# A nanobody against a DUF3024 protein

The starting design is a nanobody (VHH) that rests its three CDR loops on a DUF3024 domain-containing protein from Bacteroidota. Every structure and outcome here is computed, and none has been tested in the laboratory.

Target sequence: MLNLAKEFKHIISSLKILKYVNERTLFTCKVIITFYNKSTLSVKEYRFANKERKYSFHWMDKNHKMIIRWDNAEHWKNISTFPHHKHIGKNVFPTTEITLEQVLIEIEKHINRPKN

Starting nanobody: QVQLVESGGGLVQAGGSLRLSCAASGNFGYLNILGWYRQTPGSQRELVATIISFLGFFAGNTNYVDSVKGRFTISGDNAKNTVYLQMSSLKPEDTAVYYCNLRSLPFSSFRAENYWGQGTQVTVSS

Predicted complex (target, then binder):
């Protein structure tokens, strides 16, 4: 299995850890990733002792306008994948529970596409 | 499989300096706490210093045990996946086996994995 850091270093220009907490009952991580196309990904991850996971991956263009946000906030109970969903524009779509790896794979596709 | 390879230990006079290196390789998560611990015979392994890495980027967030503050500096090299412990103003009580540790936390689960190097001896003579 490939090292995830090696897989994505070619698209990441910088990274800043805003928050890290690792205690017996709570894990919290907040990170900003800047890509070479000047888009950014805001990473928020929460894990609790009861094995509940909360996450938000917020991808923004160079002007800080949302491209896609993946999260599992419990606001969209009619979505077939509840609580997991993604935001594109004003719309909310079903998506299965997602990892940072899967988000980075999706972002990599957009960064590596030819632009003519 | 994660592998940690330590180097840089040896014999040094009190007041001297050494730099320890720990090269990390293999498959591990993208949020990692790397650190140095030390142990003398008959004692438990004690924390010396830690640094945090995310996606192979060392972000700082360093921590030190009080007895080494101002004398030891932990740092990382993003390109080499390597952590350093710069030790200065060494004292005989710094004599120990120094171990590199990596605690890896994958995003898909709450479980953390701990990996240890083989250790490198540091001996400070008076």
């Amino acid at each position: 299995m490939l090292n995830l850091a090696k897989e994505f270093k070619h698209i990441i220009s910088s990274l800043k850890i805003l928050k890290y907490v690792n205690e017996r009952t709570l894990f919290t991580c907040k990170v900003i990733i800047t890509f070479y196309n000047k888009s950014t990904l805001s990473v928020k991850e929460y894990r609790f002792a009861n094995k509940e996971r909360k996450y938000s991956f917020h991808w923004m263009d160079k002007n800080h306008k949302m491209i896609i946000r993946w999260d599992n906030a419990e606001h969209w109970k009619n979505i077939s994948t509840f609580p997991h969903h993604k935001h594109i524009g004003k719309n909310v779509f079903p998506t299965t529970e997602i990892t940072l790896e899967q988000v980075l794979i999706e972002i990599e596709k957009h960064i590596n596409r030819p632009k003519n | 499989q994660v592998q940690l390879v330590e180097s840089g230990g040896g014999l040094v006079q009190a007041g001297g300096s050494l730099r320890l290196s720990c090269a990390a390789s293999g498959n591990f998560g993208y949020l990692n706490i790397l650190g140095w611990y030390r142990q003398t015979p008959g004692s438990q392994r004690e924390l010396v210093a830690t640094i945090i890495s995310f996606l192979g980027f060392f972000a700082g967030n360093t921590n030190y045990v009080d007895s080494v503050k101002g004398r030891f500096t932990i740092s990382g090299d993003n390109a080499k996946n390597t952590v350093y412990l710069q030790m200065s103003s060494l004292k005989p009580e710094d004599t120990a086996v120094y171990y590199c540790n990596l605690r890896s936390l994958p995003f898909s689960s709450f479980r953390a994995e701990n990996y240890w190097g083989q250790g490198t001896q540091v001996t400070v003579s008076s």

Residues are numbered sequentially along each chain, not by an antibody scheme. In the nanobody's CDR2, F54 lies against target L15, I17, C29, V31 and L100, L55 against target L15 and L104, and F57 against target K9, I12 and L15. In CDR1, Y30 meets target L4 and L100, while L31 and I33 meet target Y20. CDR3 reaches target F27, E45, R47 and L100.

All mutations are in the nanobody. Each candidate is built on, and compared with, the best design so far, called the incumbent.

1. What does F57Y do in CDR2? Predicted affinity falls. Phenylalanine rested against target K9, I12 and L15, but the tyrosine candidate cannot be placed with confidence. The only addition is a hydroxyl, which may be costly to bury among these largely nonpolar contacts, though no reliable structure confirms it.

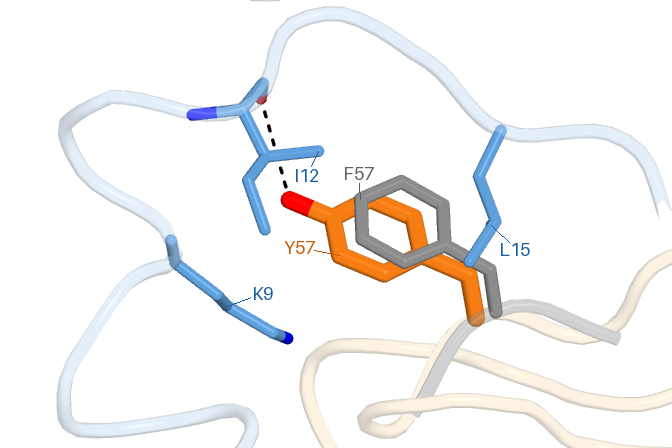
F57Y beside target K9, I12 and L15, with the old side chain gray, the new one orange and target residues blue. Only one of the repeated predictions is pictured each time, with dashes for its possible hydrogen bonds; the discussion ignores those that don't recur across predictions.

2. How does Y30S/P106E, in CDR1 and CDR3, compare? Predicted affinity holds about level. Serine only grazes target L4, where tyrosine covered L4 and L100, and glutamate brushes target L2 instead of R47. The pose shifts, bringing binder F107 onto target C29 and giving binder S108 a backbone hydrogen bond with target R47, which may compensate.

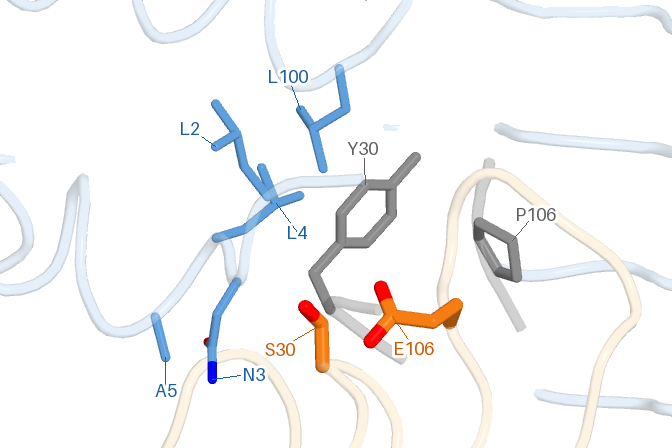
Y30S/P106E with target L2, L4 and L100.

3. What follows from F57W/S108G, in CDR2 and CDR3? The pair lowers predicted affinity. Tryptophan keeps target I12 and L15 but trades K9 for S14, while glycine just skims target R47. Binder L55 moves from target L104 to L100, and binder Y30 leaves L100. The larger ring may disturb its neighbors, although neither mutation is isolated.

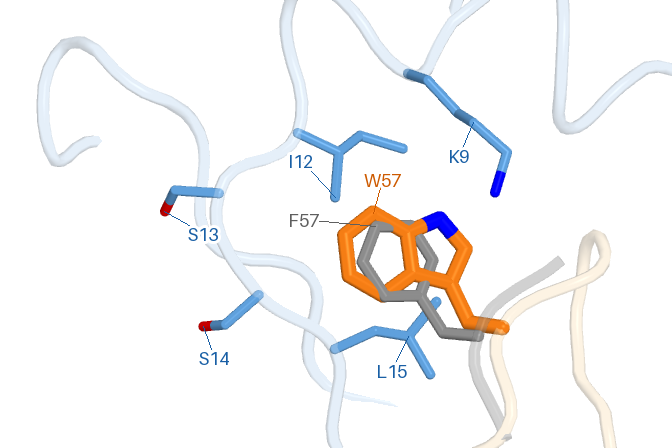
F57W with target K9, I12, S14 and L15.

4. Does Y30F/A59L, in CDR1 and CDR2, make a difference? Predicted affinity is essentially unchanged. The ring at position 30 leaves target L4 and L100 for F27 and R47. Leucine keeps alanine's contact with target I17, but binder I52 and F54 both lose theirs, so the added bulk seems only to redistribute the packing.

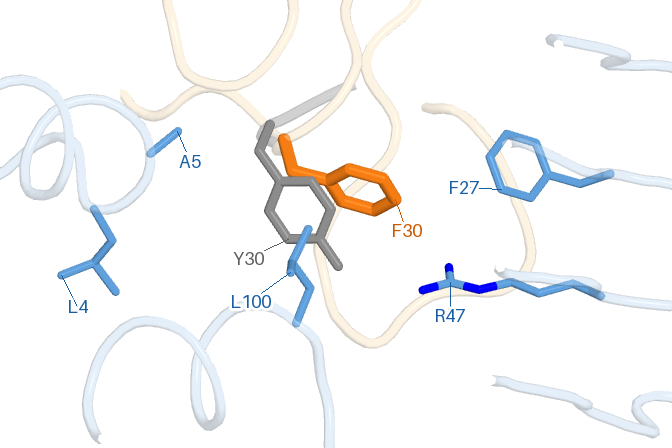
Y30F with target L4, F27, R47 and L100.

5. How does Y30N/G56A fare in CDR1 and CDR2? Again, predicted affinity hardly moves. Asparagine gives up target L100 but stays against L4 and hydrogen-bonds to its backbone. Alanine, like the glycine before it, only brushes target A5 and K9. Position 30 apparently does not need an aromatic ring.

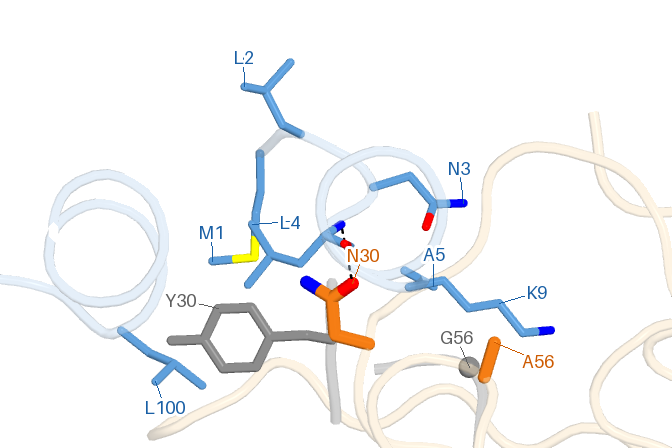
Y30N/G56A with target L4, A5, K9 and L100.

6. What happens with L55P/F57A in CDR2? Predicted affinity falls sharply. The original side chains together covered target K9, I12, L15 and L104, and without them no dependable pose emerges. Alanine removes a ring, while proline shortens the side chain and constrains the backbone. Either could be responsible.

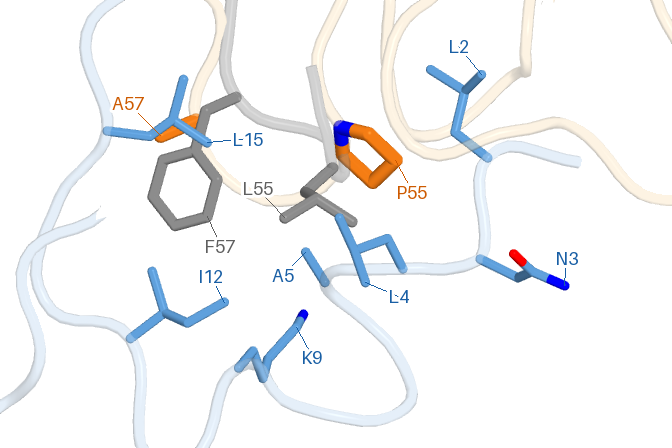
L55P/F57A with target K9, I12 and L15.

7. What comes of L31I/S108G, in CDR1 and CDR3? Predicted affinity rises, and this candidate becomes the incumbent. Isoleucine keeps target Y20 but releases F27. Serine had no stable partner, whereas glycine makes a backbone hydrogen bond with target R47, and binder F110 gains target L26. Glycine's flexibility may help the loop settle, but S108G was also in candidate 3, so it cannot take the credit alone.

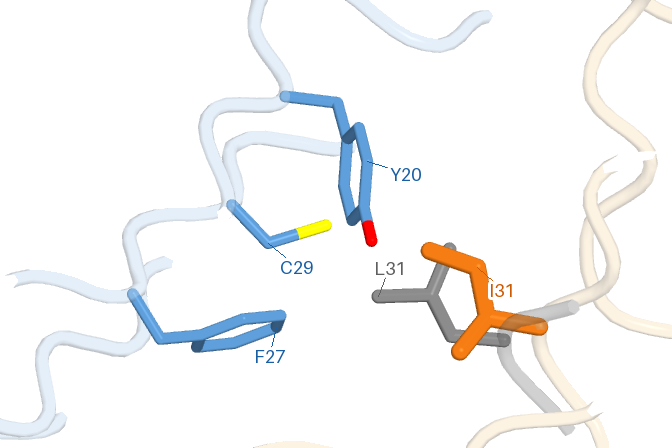
L31I with target Y20, F27 and C29.

8. Where does A59Y/S109A, in CDR2 and CDR3, lead? There is a large fall in predicted affinity. Alanine 59 sat against target I17 and serine 109 lightly touched target N22 and F27, but the new complex is too uncertain to interpret. Since leucine was tolerated at 59, tyrosine may have an unsuitable shape, or the lost serine hydroxyl may matter.

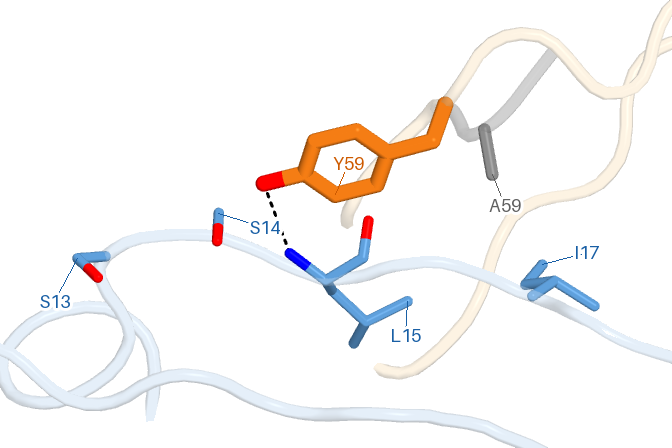
A59Y with target S13, S14, L15 and I17.

9. What is the effect of Y30K/L105M, in CDR1 and CDR3? Predicted affinity stays about the same. Lysine exchanges packing on target L4 and L100 for a salt bridge with E101, and methionine skims target Y20 and N22 as leucine did. Binder F54 loses target C29. The new charge pair may simply offset the lost nonpolar contact.

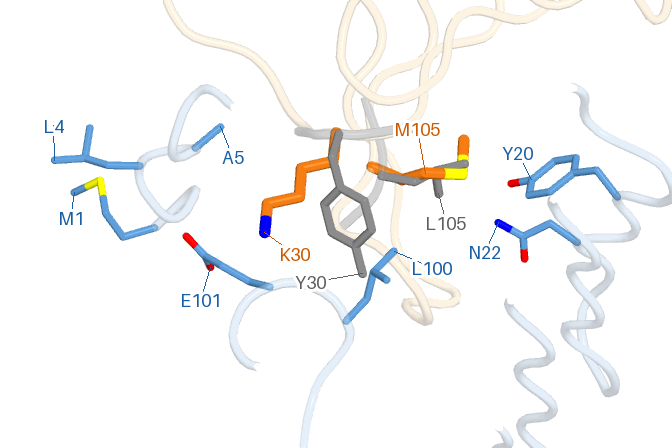
Y30K/L105M with target L4, Y20, N22, L100 and E101.

10. What does A112P do in CDR3? It raises predicted affinity and is carried forward. Neither alanine nor proline has a lasting contact with the target here. Elsewhere, binder N61 gains a hydrogen bond to the backbone of target I17, while binder Y30 and L55 leave target L4. Proline may steady the loop by restricting its backbone, an indirect effect that the contacts cannot establish.

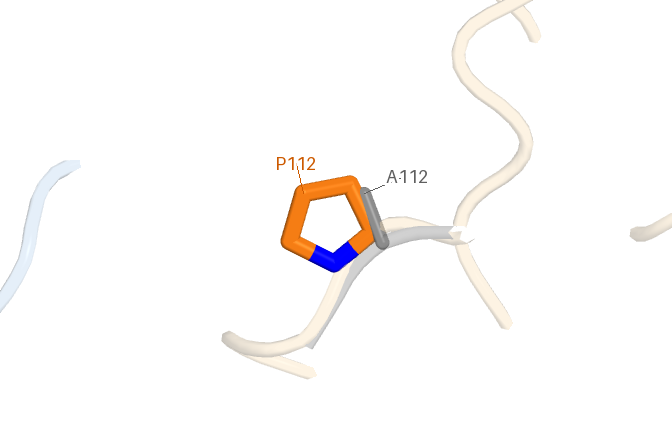
A112P, with no target residue near enough to draw.

11. How does F28I/R111E, in CDR1 and CDR3, compare? Predicted affinity rises, giving a new incumbent. Neither position holds a steady target contact before or after. Binder P112 now meets target N22, binder L55 exchanges target L15 for I12, and binder I52 leaves target Y20. Replacing a positive charge with a negative one could suit a target rich in lysine and arginine, but the contacts do not explain the gain.

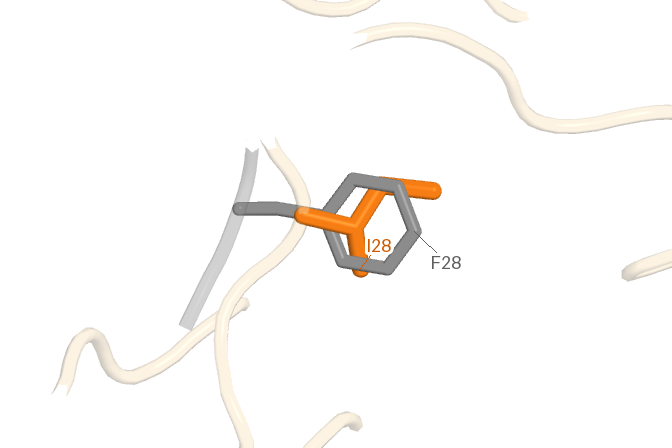
F28I, with no target residue near enough to draw.

12. What follows from F57W/L105S, in CDR2 and CDR3? Predicted affinity falls steeply. Tryptophan again leaves target K9, lying along I12, S13, S14 and L15. Serine gives up leucine's packing on target F27 and only grazes Y20. The pose shifts, and binder F110 loses its backbone hydrogen bond with target N22. Both tryptophan candidates do poorly, which casts suspicion on the larger ring.

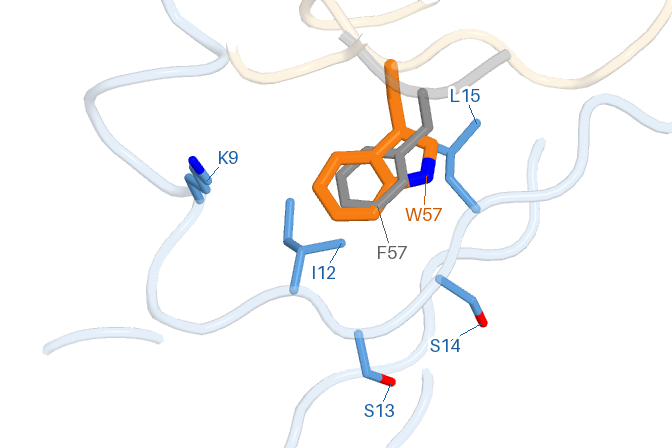
F57W with target K9, I12, S13, S14 and L15.

13. How does F54W/F57L fare in CDR2? The fall in predicted affinity is large. Yet tryptophan keeps all of F54's partners and adds target I33, and leucine still meets target K9, I12 and L15, so lost partners are not the explanation. Tryptophan may crowd its site, or leucine may fill the space less well than a flat ring.

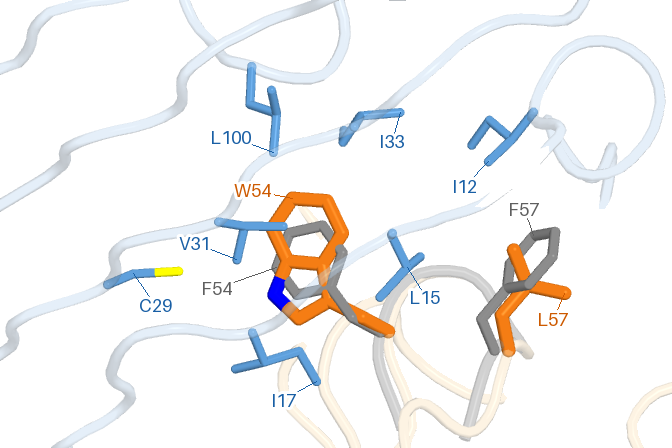
F54W/F57L with target I12, L15, I17, C29, V31, I33 and L100.

14. What happens with S53A/A59I in CDR2? Predicted affinity ends up far lower. Position 53 loses its faint touch on target I17. Isoleucine 59 still meets I17, but binder I52 loses that contact and binder N61 loses its hydrogen bond to the I17 backbone. Isoleucine branches nearer the backbone than the tolerated leucine and may fit less well, though S53A could also contribute.

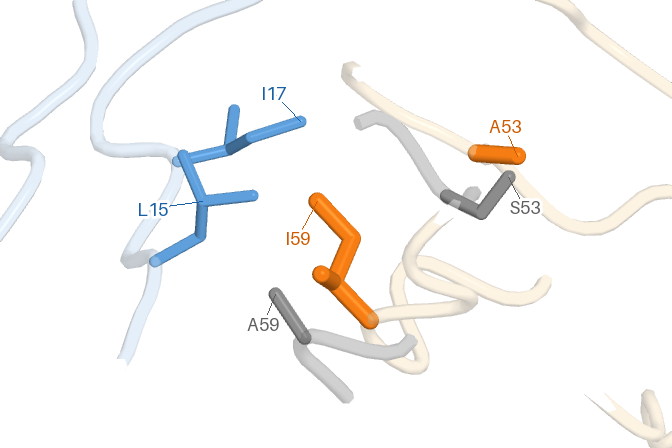
S53A/A59I with target L15 and I17.

15. What comes of F54G/L105F, in CDR2 and CDR3? Predicted affinity falls a long way. F54 lay against target L15, I17, C29, V31 and L100, and L105 against target F27, but the candidate has no trustworthy placement. Glycine would leave the main hydrophobic patch unfilled, a likely cause, although the new ring at 105 is not tested separately.

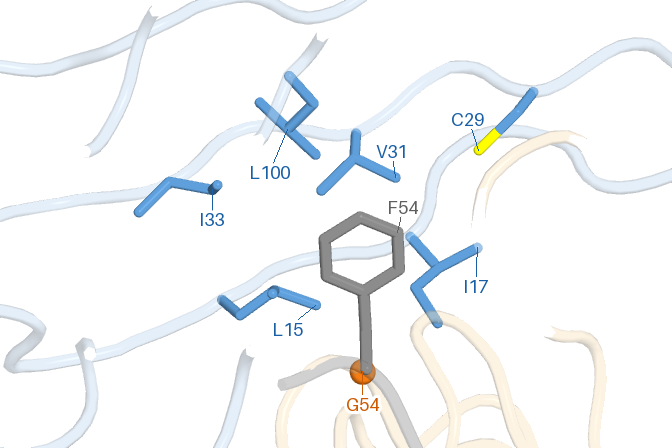
F54G with target L15, I17, C29, V31 and L100.

16. What is the effect of I52L/L55V in CDR2? It brings a steep fall in predicted affinity. Leucine 52 keeps target I17 and adds Y20. Valine 55, however, only brushes its surroundings, including target I12 and L104, where leucine sat firmly. Binder F110 and P112 also lose target N22. Valine is probably too short to hold this site.

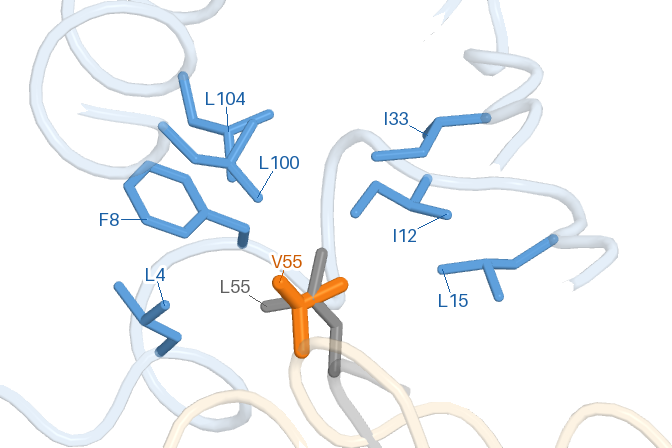
L55V with target L4, I12, L15, L100 and L104.

17. Where does I31V/L55I, in CDR1 and CDR2, lead? Predicted affinity falls markedly. Valine keeps target Y20 and adds F27. Isoleucine abandons target I12 and L104 for L4, L15 and L100, and its backbone hydrogen-bonds with that of target A5. The pose shifts, costing binder N78 its hydrogen bond with target K9. Isoleucine is the same size as leucine, so shape may matter at 55, though I31V could share the blame.

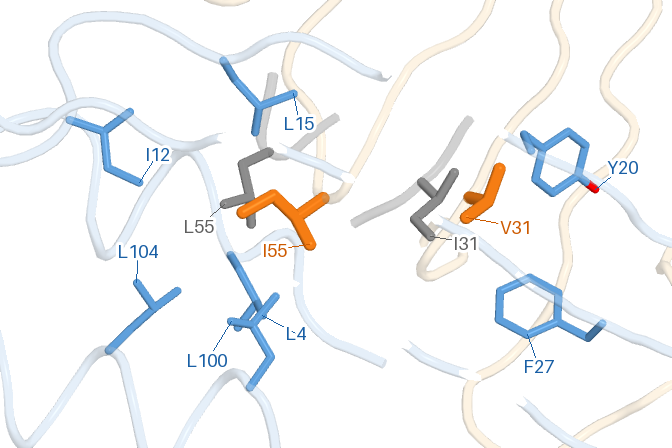
I31V/L55I with target L4, I12, L15, Y20, F27, L100 and L104.

The best design overall is candidate 11, which carries F28I/L31I/S108G/R111E/A112P. Its predicted affinity is far above that of the start, and its interface is modelled with confidence.

Final nanobody: QVQLVESGGGLVQAGGSLRLSCAASGNIGYINILGWYRQTPGSQRELVATIISFLGFFAGNTNYVDSVKGRFTISGDNAKNTVYLQMSSLKPEDTAVYYCNLRSLPFGSFEPENYWGQGTQVTVSS

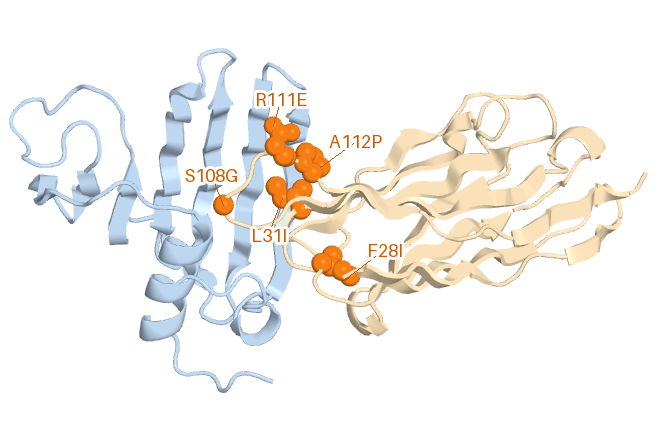
The final complex, with the target pale blue, the nanobody pale orange and side chains that differ from the start shown as orange spheres.

The predictions favor a binder anchored by CDR2 on the target's hydrophobic strands and nearby helices. They favor phenylalanine at binder 54 against target L15, I17, C29, V31 and L100, leucine at 55 against target I12 and L104, and phenylalanine at 57 against target K9, I12 and L15. Every candidate that alters one of these has lower predicted affinity, although only F57Y is tested alone.

Around that core, the favored binder sets aliphatic side chains at 31 and 33 against target Y20, at 52 and 59 against target I17, and at 105 against target F27. Its F107 meets target F8, L100 and E101, and its F110 meets target F27, R47 and R53. Binder N61, N78 and F110 add hydrogen bonds with target I17, K9 and N22, respectively. Proline is favored at 112, as are the pairs I31 with G108 and I28 with E111, while position 30 accepts varied chemistry.

The predictions argue against resizing or reshaping binder 54, 55 and 57, even conservatively. With less certainty, since each comes with another mutation, they also discourage tyrosine or isoleucine at 59 and serine or phenylalanine at 105.